An exposed tryptophan stands at the rim of a hydrophobic pocket on the target, a eukaryotic peptidyl-prolyl cis-trans isomerase. Enzymes of this class interconvert the cis and trans forms of the peptide bond preceding proline. The binder is a nanobody that reaches this site with its third complementarity-determining region (CDR3). All structures and binding effects described here are computed predictions, and none is an experimental finding.

Target sequence: MAGIPPDNWRPSAVTLDTSMGPITVELYWEHAPLTCRNFAELSRRGYYNGTKFHRIIKDFMVQGGDPTGTGRGGGSIYDGKHFADELHPELKFTGAGILAMANAGPDTNGSQFFLTLAPSQWLDAKHTIFGRVCQGLGTLNRLGMVETDSQDRPLDEVKILRANPQG

Starting nanobody: QVQLQESGGGLVQPGGSLRLSCAASGSTSIISSLGWYRQAPGKQREQVATINMFGLARYADSVKGRFTISRDNAKNTVYLQMNSLKPEDTAVYYCNARLKVPSYYDTGSWGQGTQVTVSS

Computed backbone of the complex, before any changes:
């Protein structure tokens, strides 16, 4: 059932089994323990199963993790509420494959996350970075090339089939 | 923060033309696309035309061949050339900027709108 998992349950990675293939992200537990716990536990619960990458901006990022698919939804394991940012000066948006939380300003993390396709340094210190792609960067690149409409929504749905914590 | 200012609306007879302008200011380097939307009384806001940072334009079927969106990057301005105007084009026209910010839905900036009225 929905509860906060034990502090010692810290899977090192999550594999996103997407409709375009797997992407494995490693988690930065030392930098972002609250964020990693939320992402890993939502993954274990199947919260991300069937969710789509609802917003893809070529040469910038892919964004997902909203069970409603609207871009406005999603909640955390922390009573469904927003939770605090975990920002660190040593973690910057220097390249592709960085895993970070989408938000609506400071301390508004829920379930939505994004993976970068390119350096995005205007986001430094504004979004919690909590991991990186360690396998499947080619799959991420193909995901970032799908056709989208004028609102950056994929014309053909691309989605997470399962998200599986590992390690 | 991005701010948008529309201009160029007005009253025009059927078959006439108008050119709308939308000047963007503020953090314009994070704009991923600019567009024009319109809303007639009692109707939902609908997309008219968009242009992304790579110059790719998209149009609603109802305006294809009559409207042209373009941008002047040096002036951070987007234009909508509206030709062969019909009474059905009567609406408030809004400029919209979509931003390179991984935020929750509705992260874009909107102008206050400019009225276009097509009537004899």
């Amino acid at each position: 059932m929905a509860g906060i998992p034990p502090d010692n349950w810290r899977p090192s990675a999550v594999t996103l089994d997407t409709s375009m293939g797997p992407i494995t992200v490693e988690l930065y537990w030392e930098h972002a323990p609250l964020t990693c716990r939320n992402f890993a536990e939502l993954s274990r619960r199947g919260y991300y199963n069937g969710t789509k990458f609802h917003r893809i901006i070529k040469d910038f990022m892919v964004q997902g993790g909203d069970p409603t698919g609207t871009g406005r939804g999603g909640g955390s394991i922390y009573d469904g509420k927003h939770f605090a940012d975990e920002l660190h000066p040593e973690l910057k948006f220097t390249g592709a494959g960085i895993l970070a939380m989408a938000n609506a300003g400071p301390d508004t993390n829920g379930s939505q996350f994004f993976l970068t396709l390119a350096p995005s340094q205007w986001l430094d210190a504004k979004h919690t970075i909590f991991g990186r792609v360690c396998q499947g960067l080619g799959t991420l690149n193909r995901l970032g090339m799908v056709e989208t409409d004028s609102q950056d929504r994929p014309l053909d749905e691309v989605k997470i089939l399962r998200a599986n914590p590992q390690g | 923060q991005v701010q948008l200012q529309e201009s160029g609306g007005g009253l025009v007879q059927p078959g006439g033309s108008l050119r709308l302008s939308c000047a963007a200011s503020g953090s314009t380097s994070i704009i991923s696309s600019l567009g024009w939307y319109r809303q007639a009384p009692g109707k939902q806001r609908e997309q008219v035309a968009t242009i992304n940072m790579f110059g790719l334009a998209r149009y609603a079927d109802s305006v294809k061949g009559r409207f042209t969106i373009s941008r002047d990057n040096a002036k951070n301005t987007v234009y909508l050339q509206m030709n062969s105007l019909k009474p059905e084009d009567t609406a408030v026209y809004y400029c919209n900027a979509r931003l390179k910010v991984p935020s929750y839905y509705d992260t874009g900036s909107w102008g206050q709108g400019t009225q276009v009225t097509v009537s004899s």

Numbering is sequential along each chain and follows no antibody scheme. Every substitution is made in the binder, on the best design so far, called the template.

## Trial 1: Positions 102 and 104

Pro102 to Thr and Tyr104 to Asp both alter CDR3. The proline sits among target Phe60, Phe114, Leu123 and His127. The tyrosine lies against target Ala102, Asn103, Ala104 and Gln112 and hydrogen-bonds to the backbone of target Thr108 and Gly110. Both form main-chain hydrogen bonds with target Asn103.

The pair is predicted to hurt binding severely. The variant cannot be placed reliably on the target. Replacing two fitted rings with small polar groups probably removes much of the anchoring, though their effects cannot be separated.

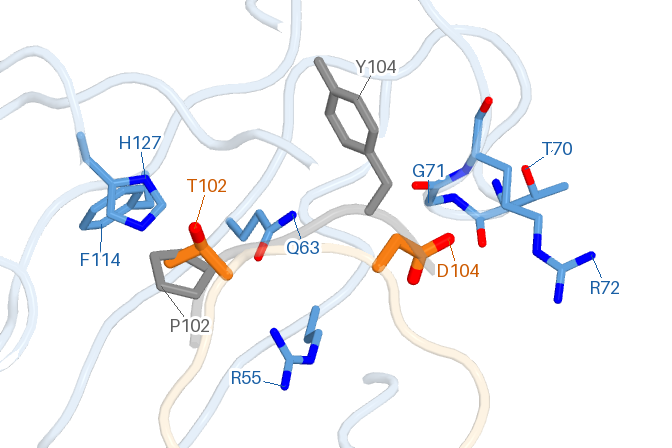
Pro102 to Thr and Tyr104 to Asp, with old side chains gray, new ones orange, and target residues, including Arg55, Gln63, Phe114 and His127, blue. Each close-up shows one of several predicted models, with close polar atoms joined by dashes; the text goes by what most predictions agree on, which may be fewer bonds.

## Trial 2: Position 58

Arg58 to Phe replaces a CDR2 residue that touches target Asp149 and hydrogen-bonds to the backbone of target Thr148.

The substitution raises predicted affinity and enters the template. Phe58 rests against target Asp149 and Ser150, while the hydrogen bond is lost, as is the packing of binder Thr50 against target Ser150. A flat ring may cover this loop better than a flexible arginine.

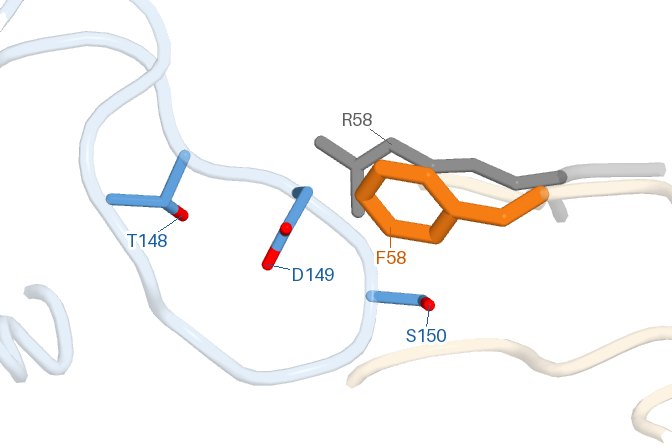
Arg58 to Phe, with target Thr148, Asp149 and Ser150.

## Trial 3: Position 98

Arg98 to Gln changes a CDR3 residue that touches target Gln151, forms a salt bridge with target Asp152 and lies near the like charge of target Arg55.

The predicted binding outlook is negative, and Arg98 stays. Gln98 makes no lasting contact with the target, suggesting that the arginine's interactions outweigh any repulsion.

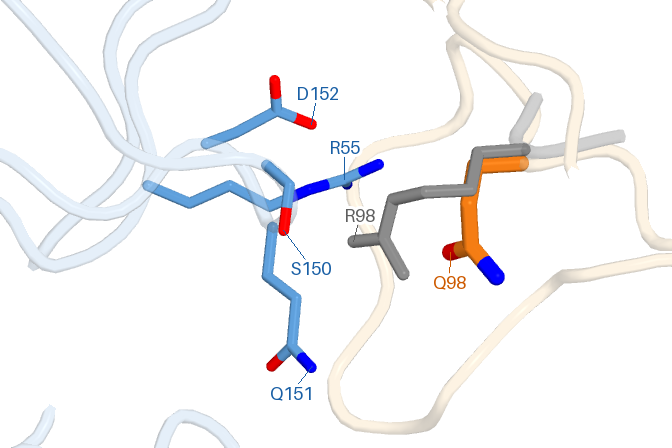
Arg98 to Gln, with target Arg55, Gln151 and Asp152.

## Trial 4: Positions 54 and 99

Phe54 to Trp is combined with Leu99 to Ala. In CDR2, Phe54 lies against target Lys58 and Asp59; in CDR3, the Leu99 backbone hydrogen-bonds to target Arg55.

In modelled binding, the advantage goes to the template. Trp54 keeps both neighbours and adds a hydrogen bond to target Asp59, and Ala99 keeps the backbone bond. However, binder Ser32, Pro102 and Ser103 lose contacts with target Ile57, Phe60 and Asn103, respectively. Either substitution may disturb how the loops sit.

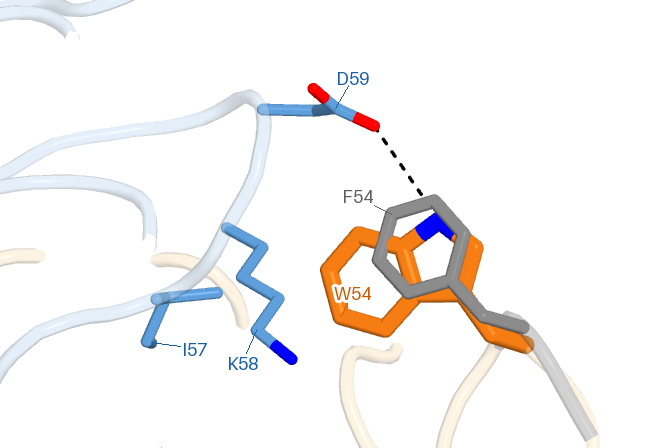
Phe54 to Trp, with target Ile57, Lys58 and Asp59.

## Trial 5: Position 30

Ile30 to Val shortens a CDR1 side chain that leans on the rim tryptophan, target Trp122.

The variant looks like a step backward in predicted binding and is dropped. Val30 still reaches the tryptophan, while binder Ser32 leaves target Ile57 and binder Tyr104 gains target His82. With one carbon fewer, valine probably covers less of the indole ring.

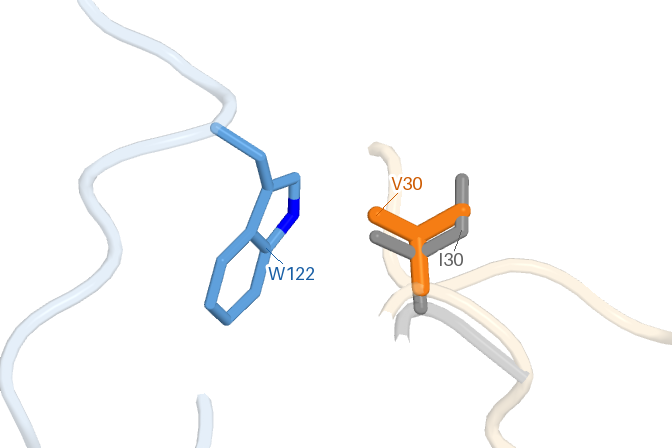
Ile30 to Val, with target Trp122.

## Trial 6: Positions 98 and 104

Arg98 to His and Tyr104 to Ser replace, respectively, the salt-bridge partner of target Asp152 and the ring lying against target Ala102, Asn103, Ala104 and Gln112.

Together they greatly weaken computed binding, so the template stands. His98 touches target Gln151 without the salt bridge, and Ser104 retains only its contact and main-chain bond with target Asn103. Both losses plausibly contribute, since histidine is mostly neutral and serine is too small to fill the ring's space.

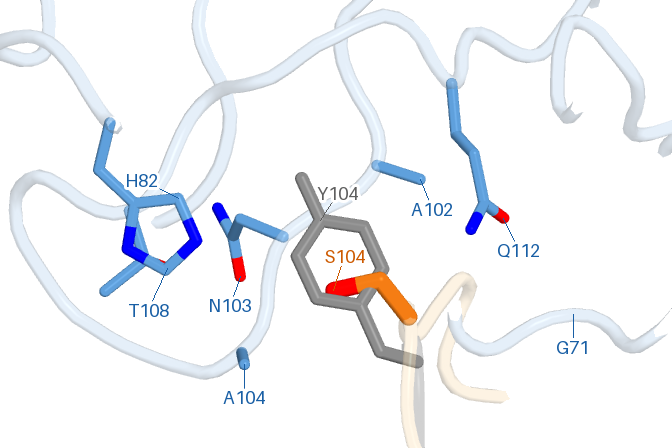
Tyr104 to Ser, with target Ala102, Asn103, Ala104 and Gln112.

## Trial 7: Position 104

Tyr104 to Phe removes the hydroxyl that hydrogen-bonds to the backbone of target Thr108 and Gly110.

Predicted affinity is essentially unchanged, and the template keeps Tyr104. Phe104 lacks those bonds but preserves the ring contacts and the main-chain bond to target Asn103. The ring therefore appears to matter more than the hydroxyl, whose bonds may only repay the cost of leaving water.

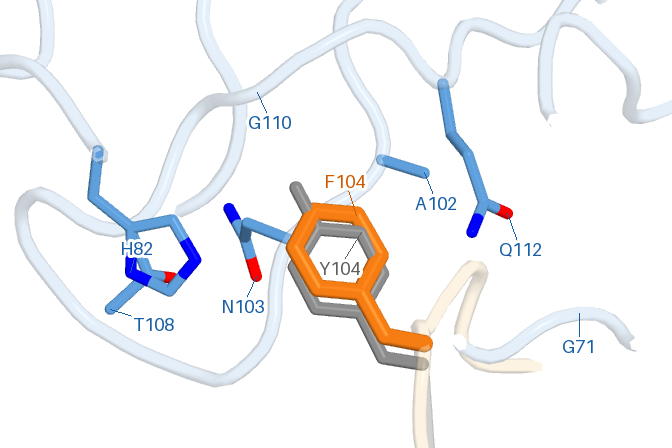
Tyr104 to Phe, with target Asn103, Thr108, Gly110 and Gln112.

## Trial 8: Positions 50 and 99

Thr50 to Glu accompanies Leu99 to Lys. Thr50, in CDR2, only grazes target Ser150, and Leu99 meets target Arg55 through its backbone.

The computed outlook for binding is unfavorable, and neither is kept. Glu50 merely brushes target Ser150 and Gln151, and Lys99 retains the backbone bond. Binder Gln47 switches its hydrogen bond from target Ser150 to Gln151, binder Phe54 loses target Asp59, and binder Tyr104 gains a bond to the backbone of target Ala102. Neither new charge finds a salt bridge with the target, which may explain the cost.

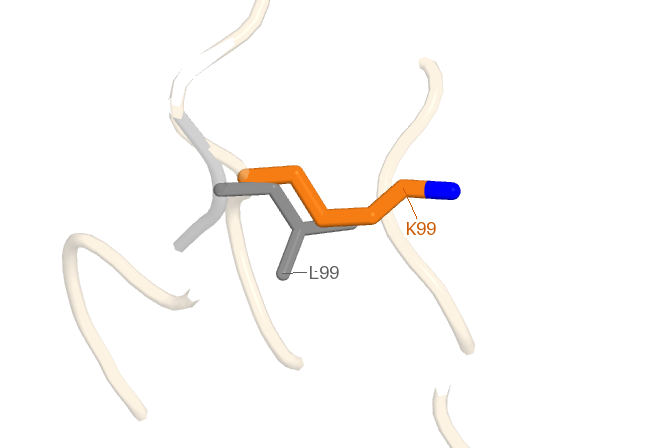
Leu99 to Lys, with no target residue near enough to be drawn.

## Trial 9: Positions 58 and 102

Phe58 to Thr is paired with Pro102 to Trp. Phe58 covers target Asp149 and Ser150, while Pro102 occupies the hydrophobic pocket.

Predicted binding favors the template by a wide margin. No dependable bound arrangement emerges for the variant. Tryptophan is probably too bulky for the pocket, although losing the ring at position 58 may also count.

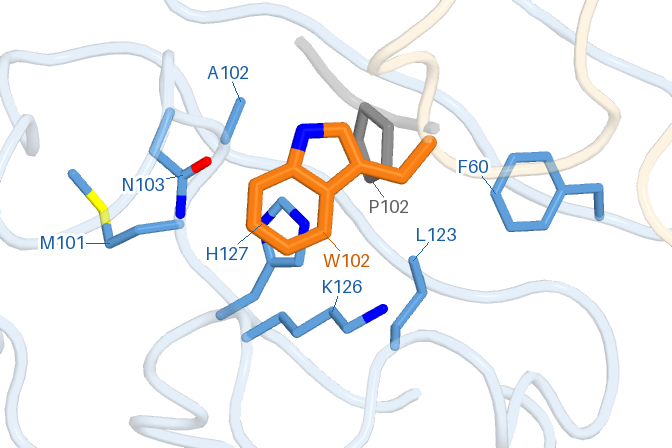
Pro102 to Trp, with the variant superimposed on the template's pose, beside target Phe60, Leu123 and His127.

## Trial 10: Position 58

Phe58 to Tyr adds a hydroxyl to the ring that rests on target Asp149 and Ser150.

In predicted binding the variant looks like an even trade, and Phe58 stays. Tyr58 contacts only target Ser150, and binder Ser32 loses target Ile57. The hydroxyl finds no partner on the target, so either aromatic ring seems adequate.

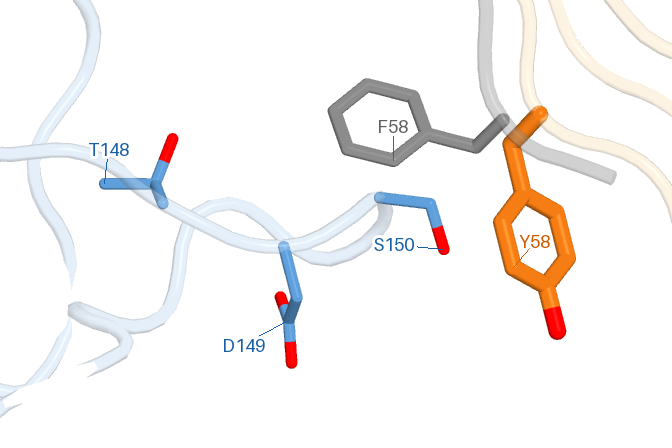
Phe58 to Tyr, with target Thr148, Asp149 and Ser150.

## Trial 11: Positions 58 and 102

Phe58 to Leu and Pro102 to Ile put branched side chains in place of the ring beside target Asp149 and Ser150 and the ring in the pocket.

The combination is computed to hurt binding and is set aside. Leu58 touches only target Asp149. Ile102 keeps the pocket contacts and adds target Met61 and Ala102, but loses the main-chain bond to target Asn103. Binder Ser103 also loses its bonds to target Gln63 and Asn103. Proline may hold a backbone shape that extra hydrophobic contact cannot replace, though Leu58 could share the responsibility.

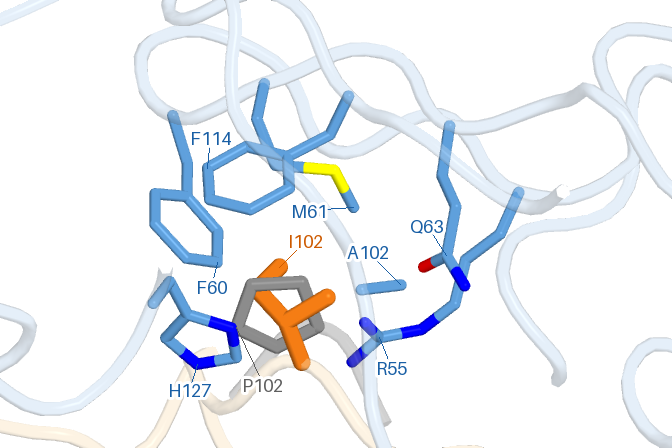
Pro102 to Ile, with target Phe60, Met61, Ala102, Phe114 and His127.

## Trial 12: Position 99

Leu99 to Ile moves the branch point of a residue whose backbone hydrogen-bonds to target Arg55.

Modelled affinity stays about level, and Leu99 is retained. Ile99 makes the same bond. A similar hydrophobic side chain is probably tolerated because only the main chain engages the target.

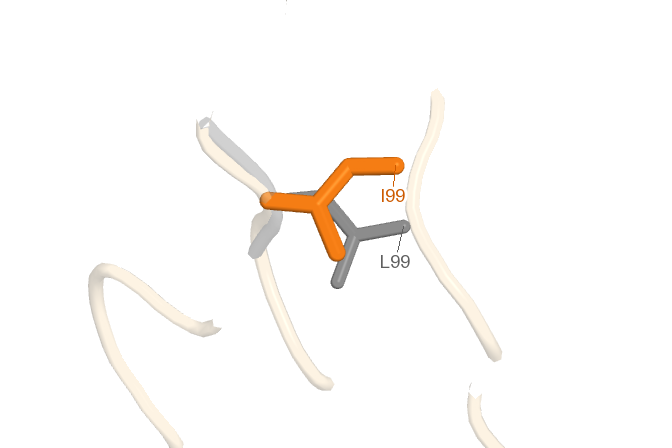
Leu99 to Ile, with no target residue close enough to appear.

## Trial 13: Positions 98 and 102

Arg98 to Leu comes with Pro102 to Ser. The arginine contacts target Gln151 and Asp152, and the proline is enclosed by target Phe60, Phe114, Leu123 and His127.

The predicted outlook for binding is strongly negative, leaving the template unchanged. The variant's position on the target is too uncertain to assign contacts. Leucine cannot form a salt bridge, and small, polar serine probably suits the pocket poorly, but neither effect is isolated.

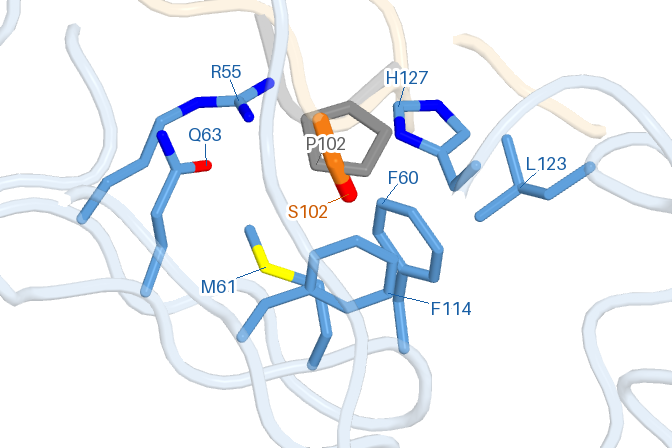
Pro102 to Ser, with target Phe60, Phe114, Leu123 and His127.

## Trial 14: Positions 54 and 100

Phe54 to His is combined with Lys100 to Leu. Phe54 touches target Lys58 and Asp59. Lys100, in CDR3, lies along target Phe60 and Trp122, and its backbone hydrogen-bonds to that tryptophan.

In predicted binding the advantage goes to the variant, which becomes the template. His54 keeps the same neighbours, while Leu100 preserves the lysine's contacts and adds target Ile57. Binder Ser32 loses that isoleucine, and binder Ser103 loses its bond to target Asn103. Leucine plausibly suits this nonpolar patch better than a charged residue, although His54 may contribute too.

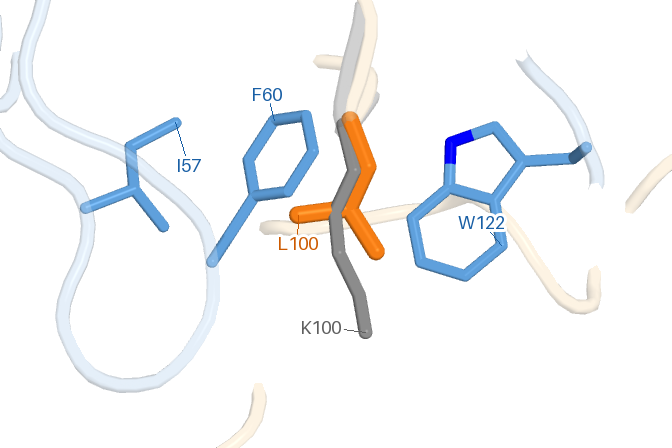
Lys100 to Leu, with target Ile57, Phe60 and Trp122.

## Trial 15: Positions 56 and 107

Leu56 to Lys, in CDR2, and Thr107 to Asn, in CDR3, change residues with no persistent target contact.

The variant looks like an improvement in computed binding, and both substitutions join the template. Lys56 forms a salt bridge with target Glu147, whereas Asn107 remains unengaged. The new charge pair is the likelier cause, but it is not tested alone.

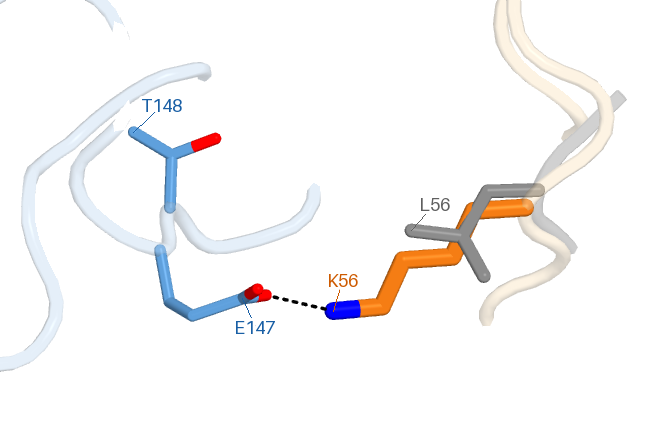
Leu56 to Lys, with target Glu147 and Thr148.

## Trial 16: Position 105

Tyr105 to Asp replaces a CDR3 ring that lies against target Arg72.

The substitution is predicted neither to help nor to hurt binding appreciably, and Tyr105 stays. Asp105 forms no salt bridge with the arginine and only skims target Gly71. The ring's contact therefore seems to contribute little.

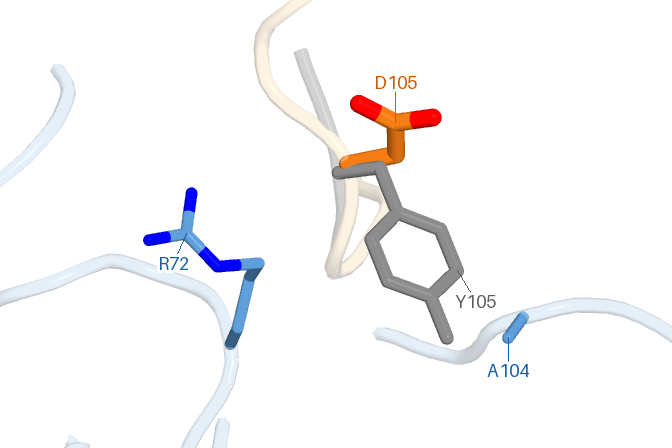
Tyr105 to Asp, with target Arg72 and Ala104.

## The resulting design

The best design is the template from trial 15, carrying Phe54 to His, Leu56 to Lys, Arg58 to Phe, Lys100 to Leu and Thr107 to Asn. It is predicted to bind far better than the starting nanobody, and its interface is modelled with confidence.

Final nanobody: QVQLQESGGGLVQPGGSLRLSCAASGSTSIISSLGWYRQAPGKQREQVATINMHGKAFYADSVKGRFTISRDNAKNTVYLQMNSLKPEDTAVYYCNARLLVPSYYDNGSWGQGTQVTVSS

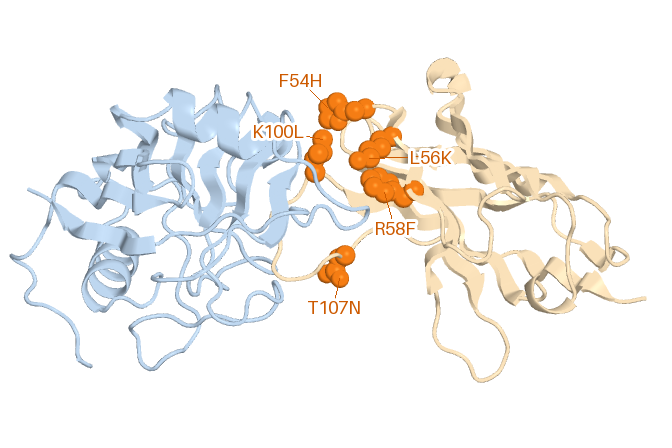
The final complex, with the target pale blue, the binder pale orange, and side chains that differ from the start as orange spheres.

## What the target asks of a binder

The predictions favor a CDR3 that places Pro102 in the hydrophobic pocket and an aromatic ring, Tyr or Phe, at position 104. Hydrogen bonds from the loop's backbone to target Arg55, Gln63, Asn103 and Trp122 support this arrangement. Around the rim tryptophan, the preferred design has Ile at binder position 30 and Leu at 100.

In CDR2, the predictions favor Phe or Tyr at 58 beside target Ser150, Lys56 opposite target Glu147, and His54, which hydrogen-bonds to target Asp59 in the final model. Support for His54, Lys56 and Leu100 comes only from paired substitutions. Arg is preferred to Gln at binder position 98, although its salt bridge is not among the final model's contacts. Position 99 accepts Leu or Ile, and position 105 accepts Tyr or Asp.

The predictions argue against shortening Ile30 or replacing Arg98. On the evidence of paired substitutions, they also discourage Trp54 with Ala99, Glu50 with Lys99, small polar residues at 104, and every replacement tried for Pro102.